The target was a DUF402 domain-containing protein from Paenibacillus: MKQKIANRPHWSRIVQKRYYQRNVNDDVFEGYVSFLCLDKVREPLFVQYAEERICIAADGYTWLMLFPANRHHSITVMLDTQDQVLQWYFDIIKHMELNDEGVPVIHDLYLDLVLLPGGSYHILDEEELQEALDNGTIGTEDYEMAVQELESVRQSIENGNNPYVLHVQKYVELLRECRSI

The starting binder was an antibody Fv: VH: DVQLQESGPSLVKPSQTLSLTCSVTGDSSTSNFSSWIRKFPGNRLEYMGYVLFERFVNYNPSLKSRISITRDTSKNQYYLDLNSVTTEDTATYYCANQLNPYWGQGTLVTVSA VL: DIVLTQSPATLSVTPGNSVSLSCRASQSIGTSLHWYQQKSHESPRLLIKYADFRNSGIPSRFRGRGRGTRFRLSINSVETEDFGMYFCQQLKQTPLTFGGGTKLEIK

Modelled complex:
């Protein structure tokens, strides 16, 4: 089971960054919002989804992260230099906790869903989840929870009701406020 | 700045389809939340529905599949089709974007024989 | 559907005085409420986002507050340009319904 830390302290691609974090309790969720501003990167990071190639990290990009407490997902929204959404990345997780520095850490359950502007979406790493079950790295309970949570996320997207997609501009505005201080 | 402009007929006969276009300029194109709202005589506002991206629709149940909202991102336009109109569909029609901080000027549509 | 009830239906005020407009939801909507102003022959203008955040360019005399089912819009020292219709809209649950409006008119 793999861990991801919100401020990416060991990511060598980032040459210069800023990190902001807020506790939130609003109508979308309760938990944490984090902003990782990628001021300078060693080289741009591209990802390929079927026939779509997307740059998700470059100079001046921001990773806006939403960490709902007591949920089995977290969301990373990659923003370009004009704060336009490049993708929504949904991680399926066992849980989120704070480390000794108060930074969110997620415990990843392998499955991911990526939603692109334009409405296409891609489910990732289904084989890794199955392999983890087969080799005993996770139990049946974790496997079934991950599958159920992914399906719930997928359905909310198909119904046009995913709250992190609908209300993303609320958190983009919060980012702009944090930058202006 | 985002600017929205409605266009289409100002007069439609009962039982016909009302078709409107919203043209968007000043680009917030990654905000793919495209909606229609109408204001009846007497100042009552009704949220009609939206399309998210070009794909995921959510309609007011009161419109009972009479409504279709579609978007053509390549033209930066989106559309309202309302079938089988009656005189009760007479209203000013607005397009709106991004959970409604941006509204068009509105276009009055009269349904009359 | 979530019903928003605005009161009063009409509010007459002398410029310079302050007013408070009410919006009540039929069930809890957290802070998912917008306030709009609409003057004659104009489109609605967003004043307040998510109960208490003023939209860009909105004068500080407009202030929103509330959560749950009870919301208020205050206008301190009403100016002649403030007369018109005021609407609330909820964003918690589709359809994203509006209140019936309050007409603010000169006394």

At the site, the heavy chain covered a hydrophobic patch around target Trp88, Leu115, Pro117, Val165 and Leu166, while the light chain met target Asp27, His167, Lys170 and Glu173. Each chain is numbered sequentially, and residues without a chain label belong to the target. All structures and outcomes here came from computation, and none was measured.

## Mutant 1

Heavy-chain F56V + light-chain K49N was predicted to impair binding severely. In CDR-H2, heavy-chain Phe56 had rested against Gly119, Ile157 and Glu158, while light-chain Lys49, in the framework, had formed a salt bridge with Glu173. Valine has less reach and asparagine no charge, so either could explain why the mutant could not be placed reliably.

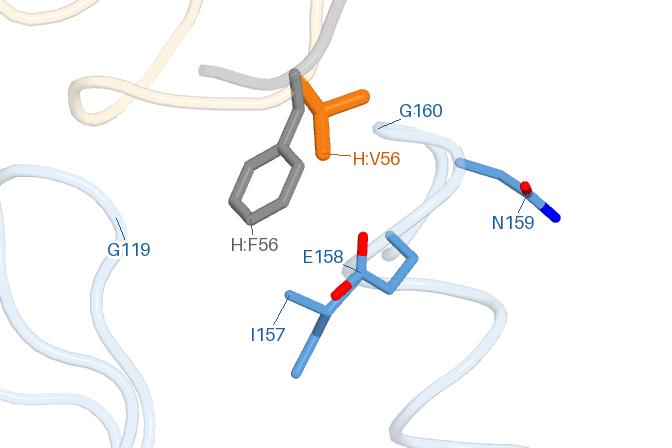
Heavy-chain F56V is overlaid on the parent pose near Gly119, Ile157 and Glu158, with the old side chain gray, the new orange and target residues blue. Dashes in these pictures mark polar contacts in a single prediction; some don't hold up in repeat predictions, and the text doesn't count them.

## Mutant 2

With heavy-chain F53W, predicted affinity fell steeply. The original CDR-H2 phenylalanine had nestled among Trp88, Leu115, Pro117, Gly118, Gly119 and Val165. No dependable complex emerged with tryptophan, whose larger indole ring probably did not fit there.

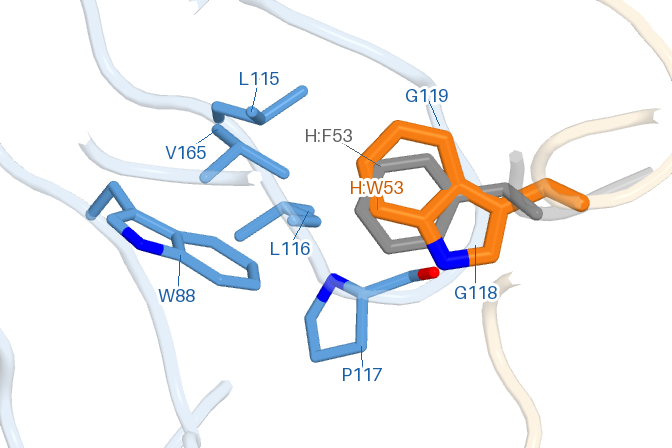
Heavy-chain F53W is shown with Trp88, Leu115, Pro117 and Val165.

## Mutant 3

Light-chain Y50W + L91E left predicted affinity essentially unchanged. In CDR-L2, tryptophan kept the tyrosine's packing against His167 and Lys170 but lost its hydrogen bond to His167. In CDR-L3, glutamate lay against His167, which leucine had only grazed. The changes may have offset each other, and neither was kept.

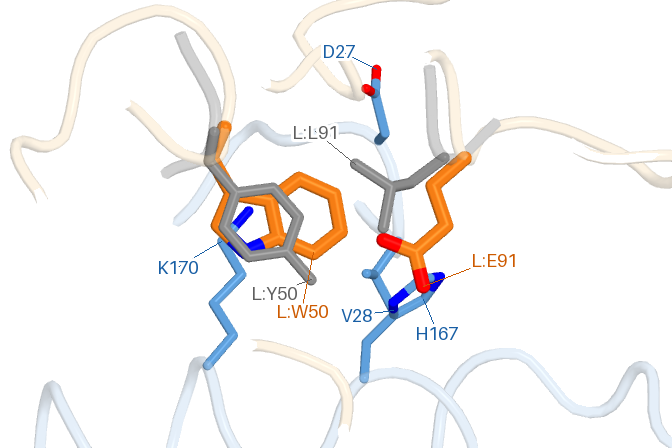
Light-chain Y50W + L91E is shown with His167 and Lys170.

## Mutant 4

Heavy-chain N58H + light-chain Y50T was computed to be highly unfavorable and gave no credible binding mode. Heavy-chain Asn58 had only brushed Asn159 and Asn161. Losing the light-chain ring beside His167 and Lys170 seemed the likelier cause, although the mutations were not separated.

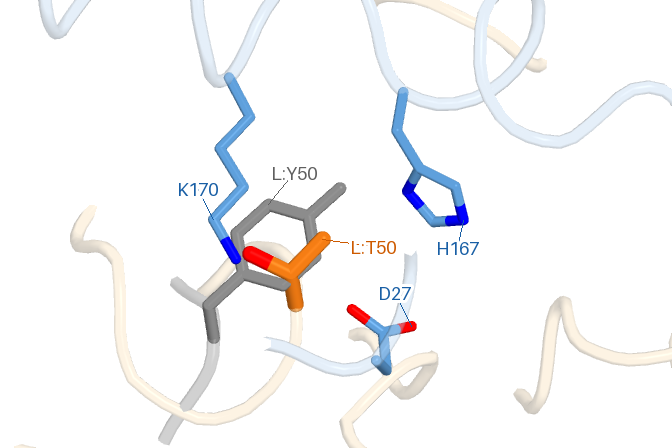
Light-chain Y50T is shown with Asp27, His167 and Lys170.

## Mutant 5

Predicted affinity dropped sharply with heavy-chain S28F + F53S, and the binder's placement became uncertain. Heavy-chain Ser28, in CDR-H1, had made no lasting contact. A small, polar serine at position 53 probably left the patch around Trp88 unfilled, though the added phenylalanine could also have interfered.

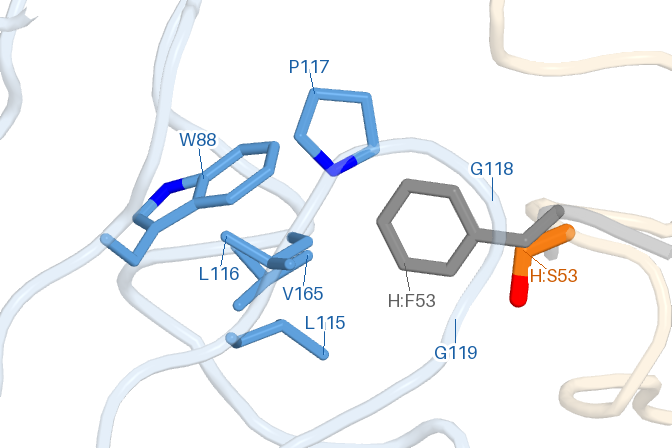
Heavy-chain F53S is overlaid on the parent pose near Trp88, Leu115 and Pro117.

## Mutant 6

Heavy-chain L52V + F56N with light-chain K49Y was predicted to weaken binding greatly, leaving no trustworthy pose. The mutations shortened a leucine that touched Val165, replaced the ring against Ile157 with an amide, and removed the charge facing Glu173. Any of these could have mattered.

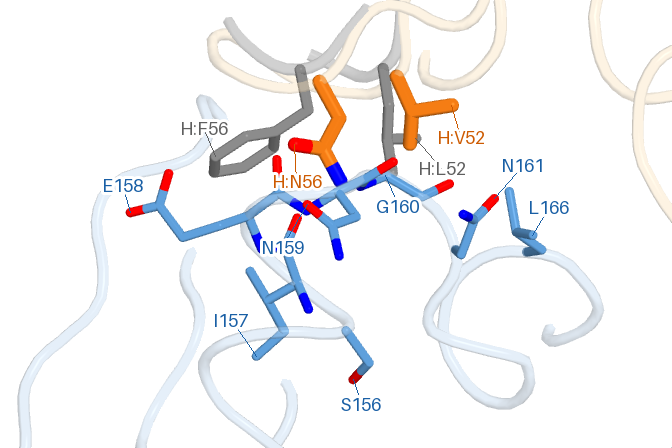
Heavy-chain L52V + F56N is overlaid on the parent pose near Ile157, Glu158 and Leu166.

## Mutant 7

Light-chain K49H alone caused a large fall in predicted affinity, and the complex was no longer modelled with confidence. Histidine is shorter than lysine and mostly uncharged at neutral pH. The salt bridge to Glu173 therefore appeared important, consistent with mutants 1 and 6.

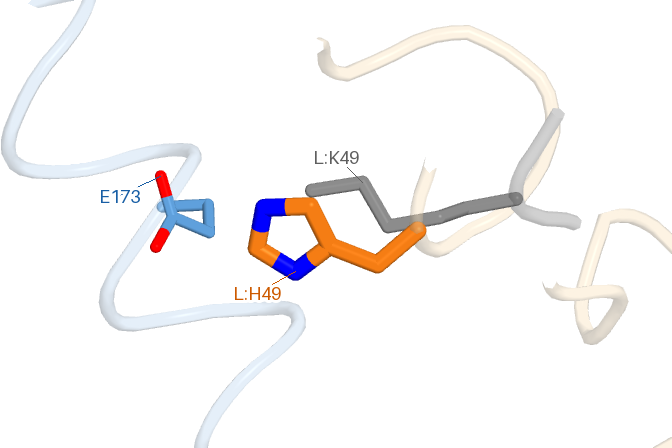
Light-chain K49H is shown with Glu173.

## Mutant 8

Heavy-chain Y50T + N58T with light-chain Y50E was computed to be strongly unfavorable, with no reliable docked arrangement. Heavy-chain Tyr50, in CDR-H2, had hydrogen-bonded to the Gly160 backbone and covered Leu166, a reach that threonine lacks. The light-chain ring against His167 and Lys170 was removed too, so the cause remained unresolved.

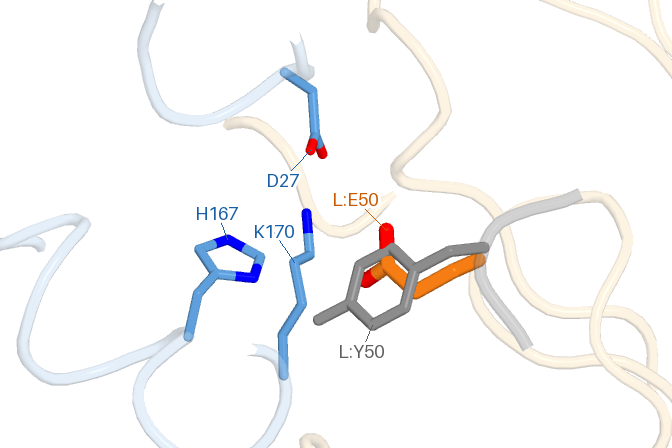
Light-chain Y50E is shown with Asp27, His167 and Lys170.

## Mutant 9

For heavy-chain S28V + N32R + Y50M, predicted affinity fell far below that of the parent sequence, and no convincing pose remained. The original residues at positions 28 and 32 had made little or no contact. Methionine lacks the hydroxyl that had bonded to Gly160, a plausible cause, although a bulky arginine near Pro117 might also have been disruptive.

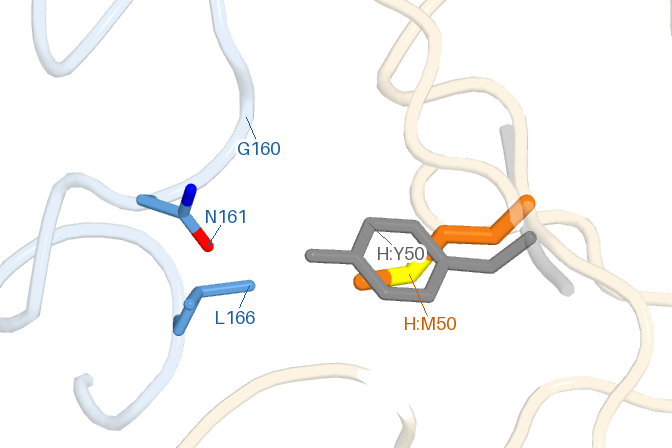
Heavy-chain Y50M is shown with Gly160, Asn161 and Leu166.

## Mutant 10

Heavy-chain T30R + F53L was predicted to improve binding. In CDR-H1, arginine gave up threonine's hydrogen bond to Gln84 and only skimmed Pro117. Leucine kept the contacts with Trp88, Leu115 and Pro117 but lost those with Gly118, Gly119 and Val165. Meanwhile, heavy-chain Leu52 reached Gly160 and heavy-chain Phe56 reached Leu115. The loop may have settled better, though neither mutation could be credited alone. This mutant became the parent sequence.

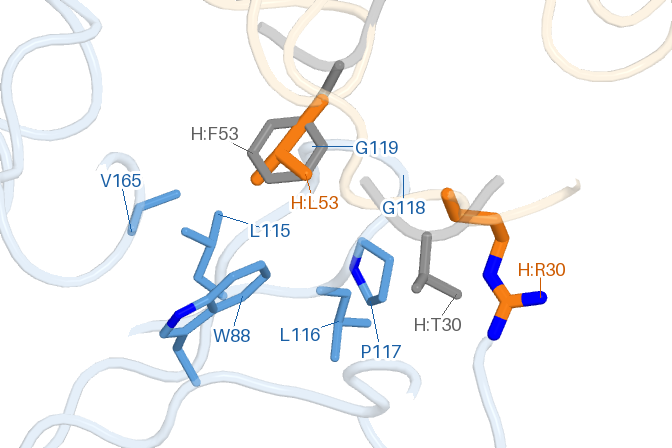
Heavy-chain T30R + F53L is shown with Trp88, Leu115 and Pro117.

## Mutant 11

Heavy-chain R30H + L52V + V57I lowered predicted affinity drastically and left the pose in doubt. The residues replaced at positions 30 and 57 had made only glancing contacts, whereas heavy-chain Leu52 had lain against Gly160, Val165 and Leu166. As in mutant 6, valine may have been too short, but it was again not tested alone.

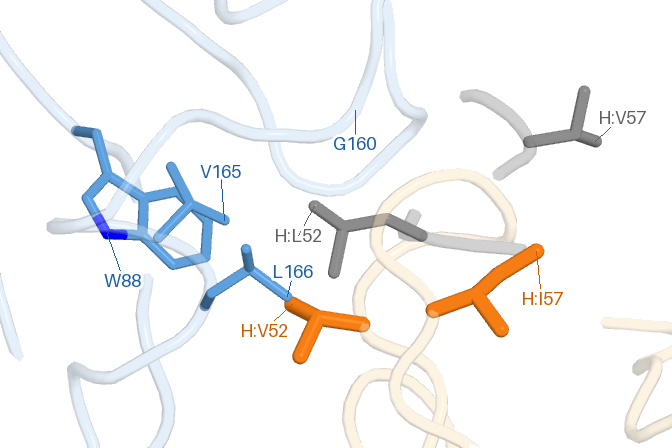
Heavy-chain L52V + V57I is shown with Gly160, Val165 and Leu166.

## Mutant 12

Predicted affinity rose with light-chain S32L. This CDR-L1 position exchanged a hydrogen bond to Asp27 for packing against it, and the light-chain Gly30 backbone bonded to Asp27 instead. Heavy-chain Arg30 gained a salt bridge with Asp80, while light-chain Tyr50 stopped packing against His167. Such scattered changes suggested a small repositioning of the binder. The mutation was carried forward.

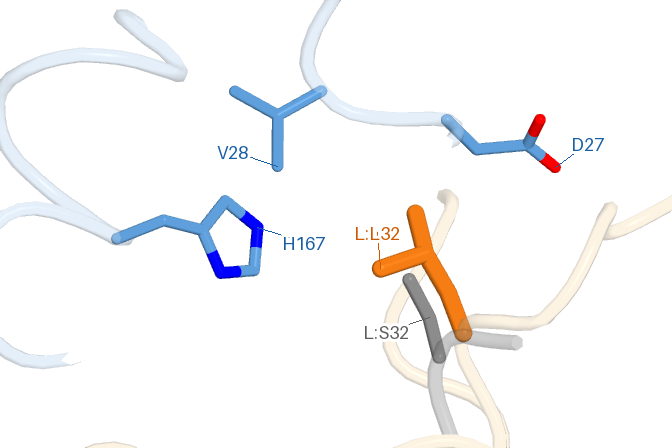
Light-chain S32L is shown with Asp27, Val28 and His167.

## Mutant 13

Heavy-chain S31F with light-chain I29Y + L96W was computed to be favorable. Heavy-chain Ser31 had touched Trp88 and hydrogen-bonded to Gln169; phenylalanine lost that bond but spanned Trp88, Val165 and Val168. Light-chain Trp96, in CDR-L3, reached Leu166, where leucine had made no stable contact. Light-chain Tyr29, like isoleucine, scarcely met Asp27, but the backbones of light-chain Thr31 and Leu32 now bonded to it, and that leucine also reached His167. Burying more hydrophobic surface probably helped. All three mutations entered the parent sequence.

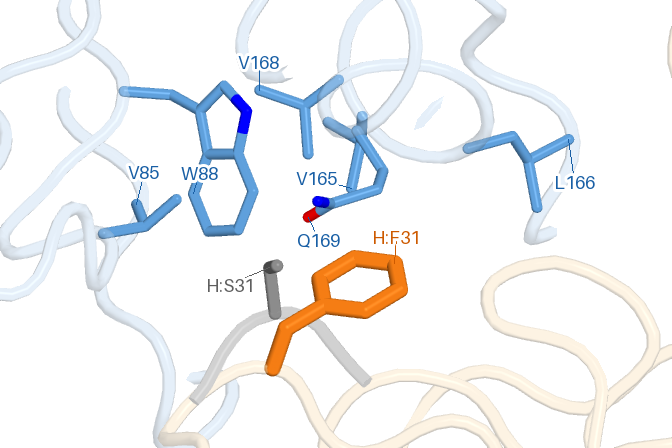
Heavy-chain S31F is shown with Trp88, Val165, Val168 and Gln169.

## Mutant 14

Heavy-chain R30S + L53F with light-chain L32S made little difference to predicted affinity. The Asp80 salt bridge disappeared, and heavy-chain Phe31 and Leu52 lost some packing. In return, heavy-chain Phe53 regained Gly118, Gly119 and Val165, and the side chains of light-chain Ser32 and Tyr50 bonded to Asp27 and His167, respectively. These exchanges apparently balanced, and the parent sequence was retained.

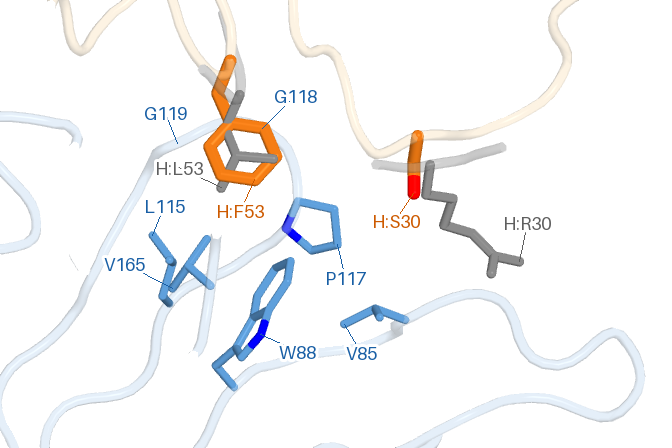
Heavy-chain R30S + L53F is shown with Trp88, Pro117 and Val165.

## Mutant 15

Heavy-chain F31N + L52K with light-chain L32N was predicted to impair binding profoundly, and no well-defined complex was found. Each mutation made a nonpolar packing residue polar or charged. The heavy-chain changes probably suited the greasy surface around Val165 poorly, with lysine especially costly to bury.

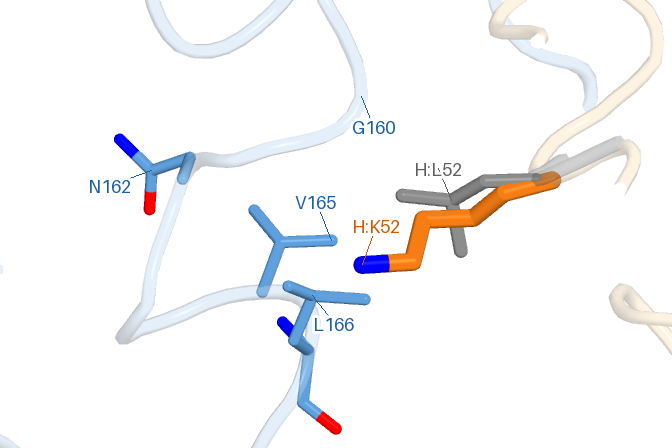
Heavy-chain L52K is overlaid on the parent pose near Gly160, Val165 and Leu166.

## Mutant 16

A large loss of predicted affinity followed heavy-chain F31P with light-chain L32R + K92R. The binder shifted, and none of the new residues held a contact. Gone were the ring against Trp88, the leucine against Asp27 and His167, and the hydrogen bond from light-chain Lys92 to the Asp27 backbone. Heavy-chain Arg30 also lost Asp80 and Gln84, and heavy-chain Phe56 lost Leu115. Proline may have distorted CDR-H1, but its effect was not isolated.

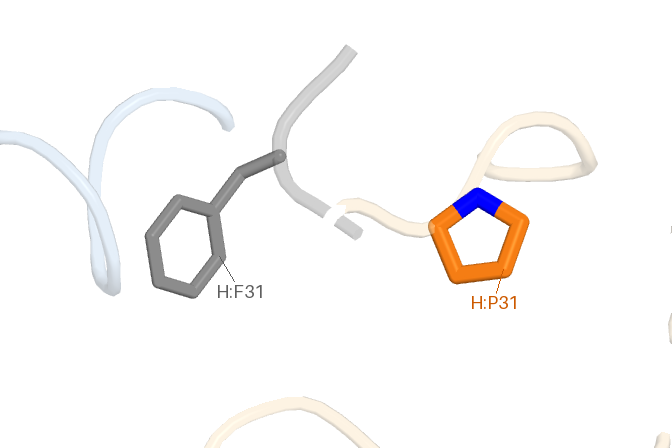
Heavy-chain F31P is shown with the parent binder overlaid on the new pose and no target residue near enough to draw.

## The resulting design

Mutant 13 was the best overall, combining heavy-chain T30R + S31F + F53L with light-chain I29Y + S32L + L96W. Its interface was modelled confidently, and its predicted binding far surpassed that of the starting design.

Its sequence was: VH: DVQLQESGPSLVKPSQTLSLTCSVTGDSSRFNFSSWIRKFPGNRLEYMGYVLLERFVNYNPSLKSRISITRDTSKNQYYLDLNSVTTEDTATYYCANQLNPYWGQGTLVTVSA VL: DIVLTQSPATLSVTPGNSVSLSCRASQSYGTLLHWYQQKSHESPRLLIKYADFRNSGIPSRFRGRGRGTRFRLSINSVETEDFGMYFCQQLKQTPWTFGGGTKLEIK

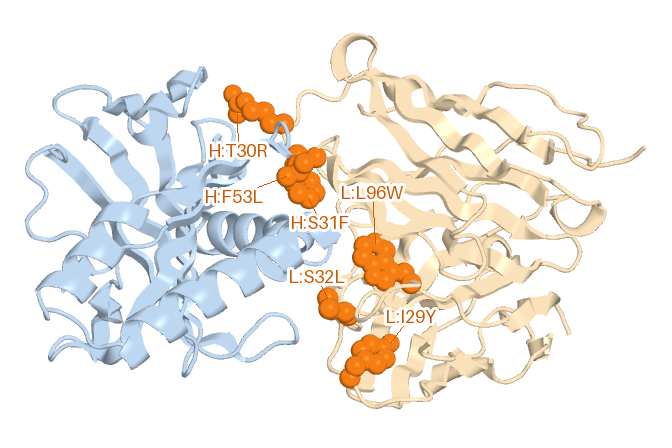
The final complex is shown with the target pale blue, the binder pale orange and the mutated side chains as orange spheres.

The predictions favored hydrophobic coverage of Trp88, Leu115, Val165 and Leu166, supplied by heavy-chain Phe31, Leu52 and Phe56, light-chain Trp96, and leucine or phenylalanine at heavy-chain position 53. Around this core, they favored light-chain Lys49 opposite Glu173, heavy-chain Tyr50 bonded to Gly160, an aromatic ring at light-chain position 50, and CDR-L1 backbone bonds to Asp27. Heavy-chain Arg55 also paired with Glu158, but was never varied. Heavy-chain Arg30 and light-chain Leu32 appeared replaceable in a suitable combination.

The clearest changes to avoid were tryptophan at heavy-chain position 53 and loss of the lysine at light-chain position 49. Shrinking the core residues or making them polar was also disfavored, although that evidence came from combined mutations.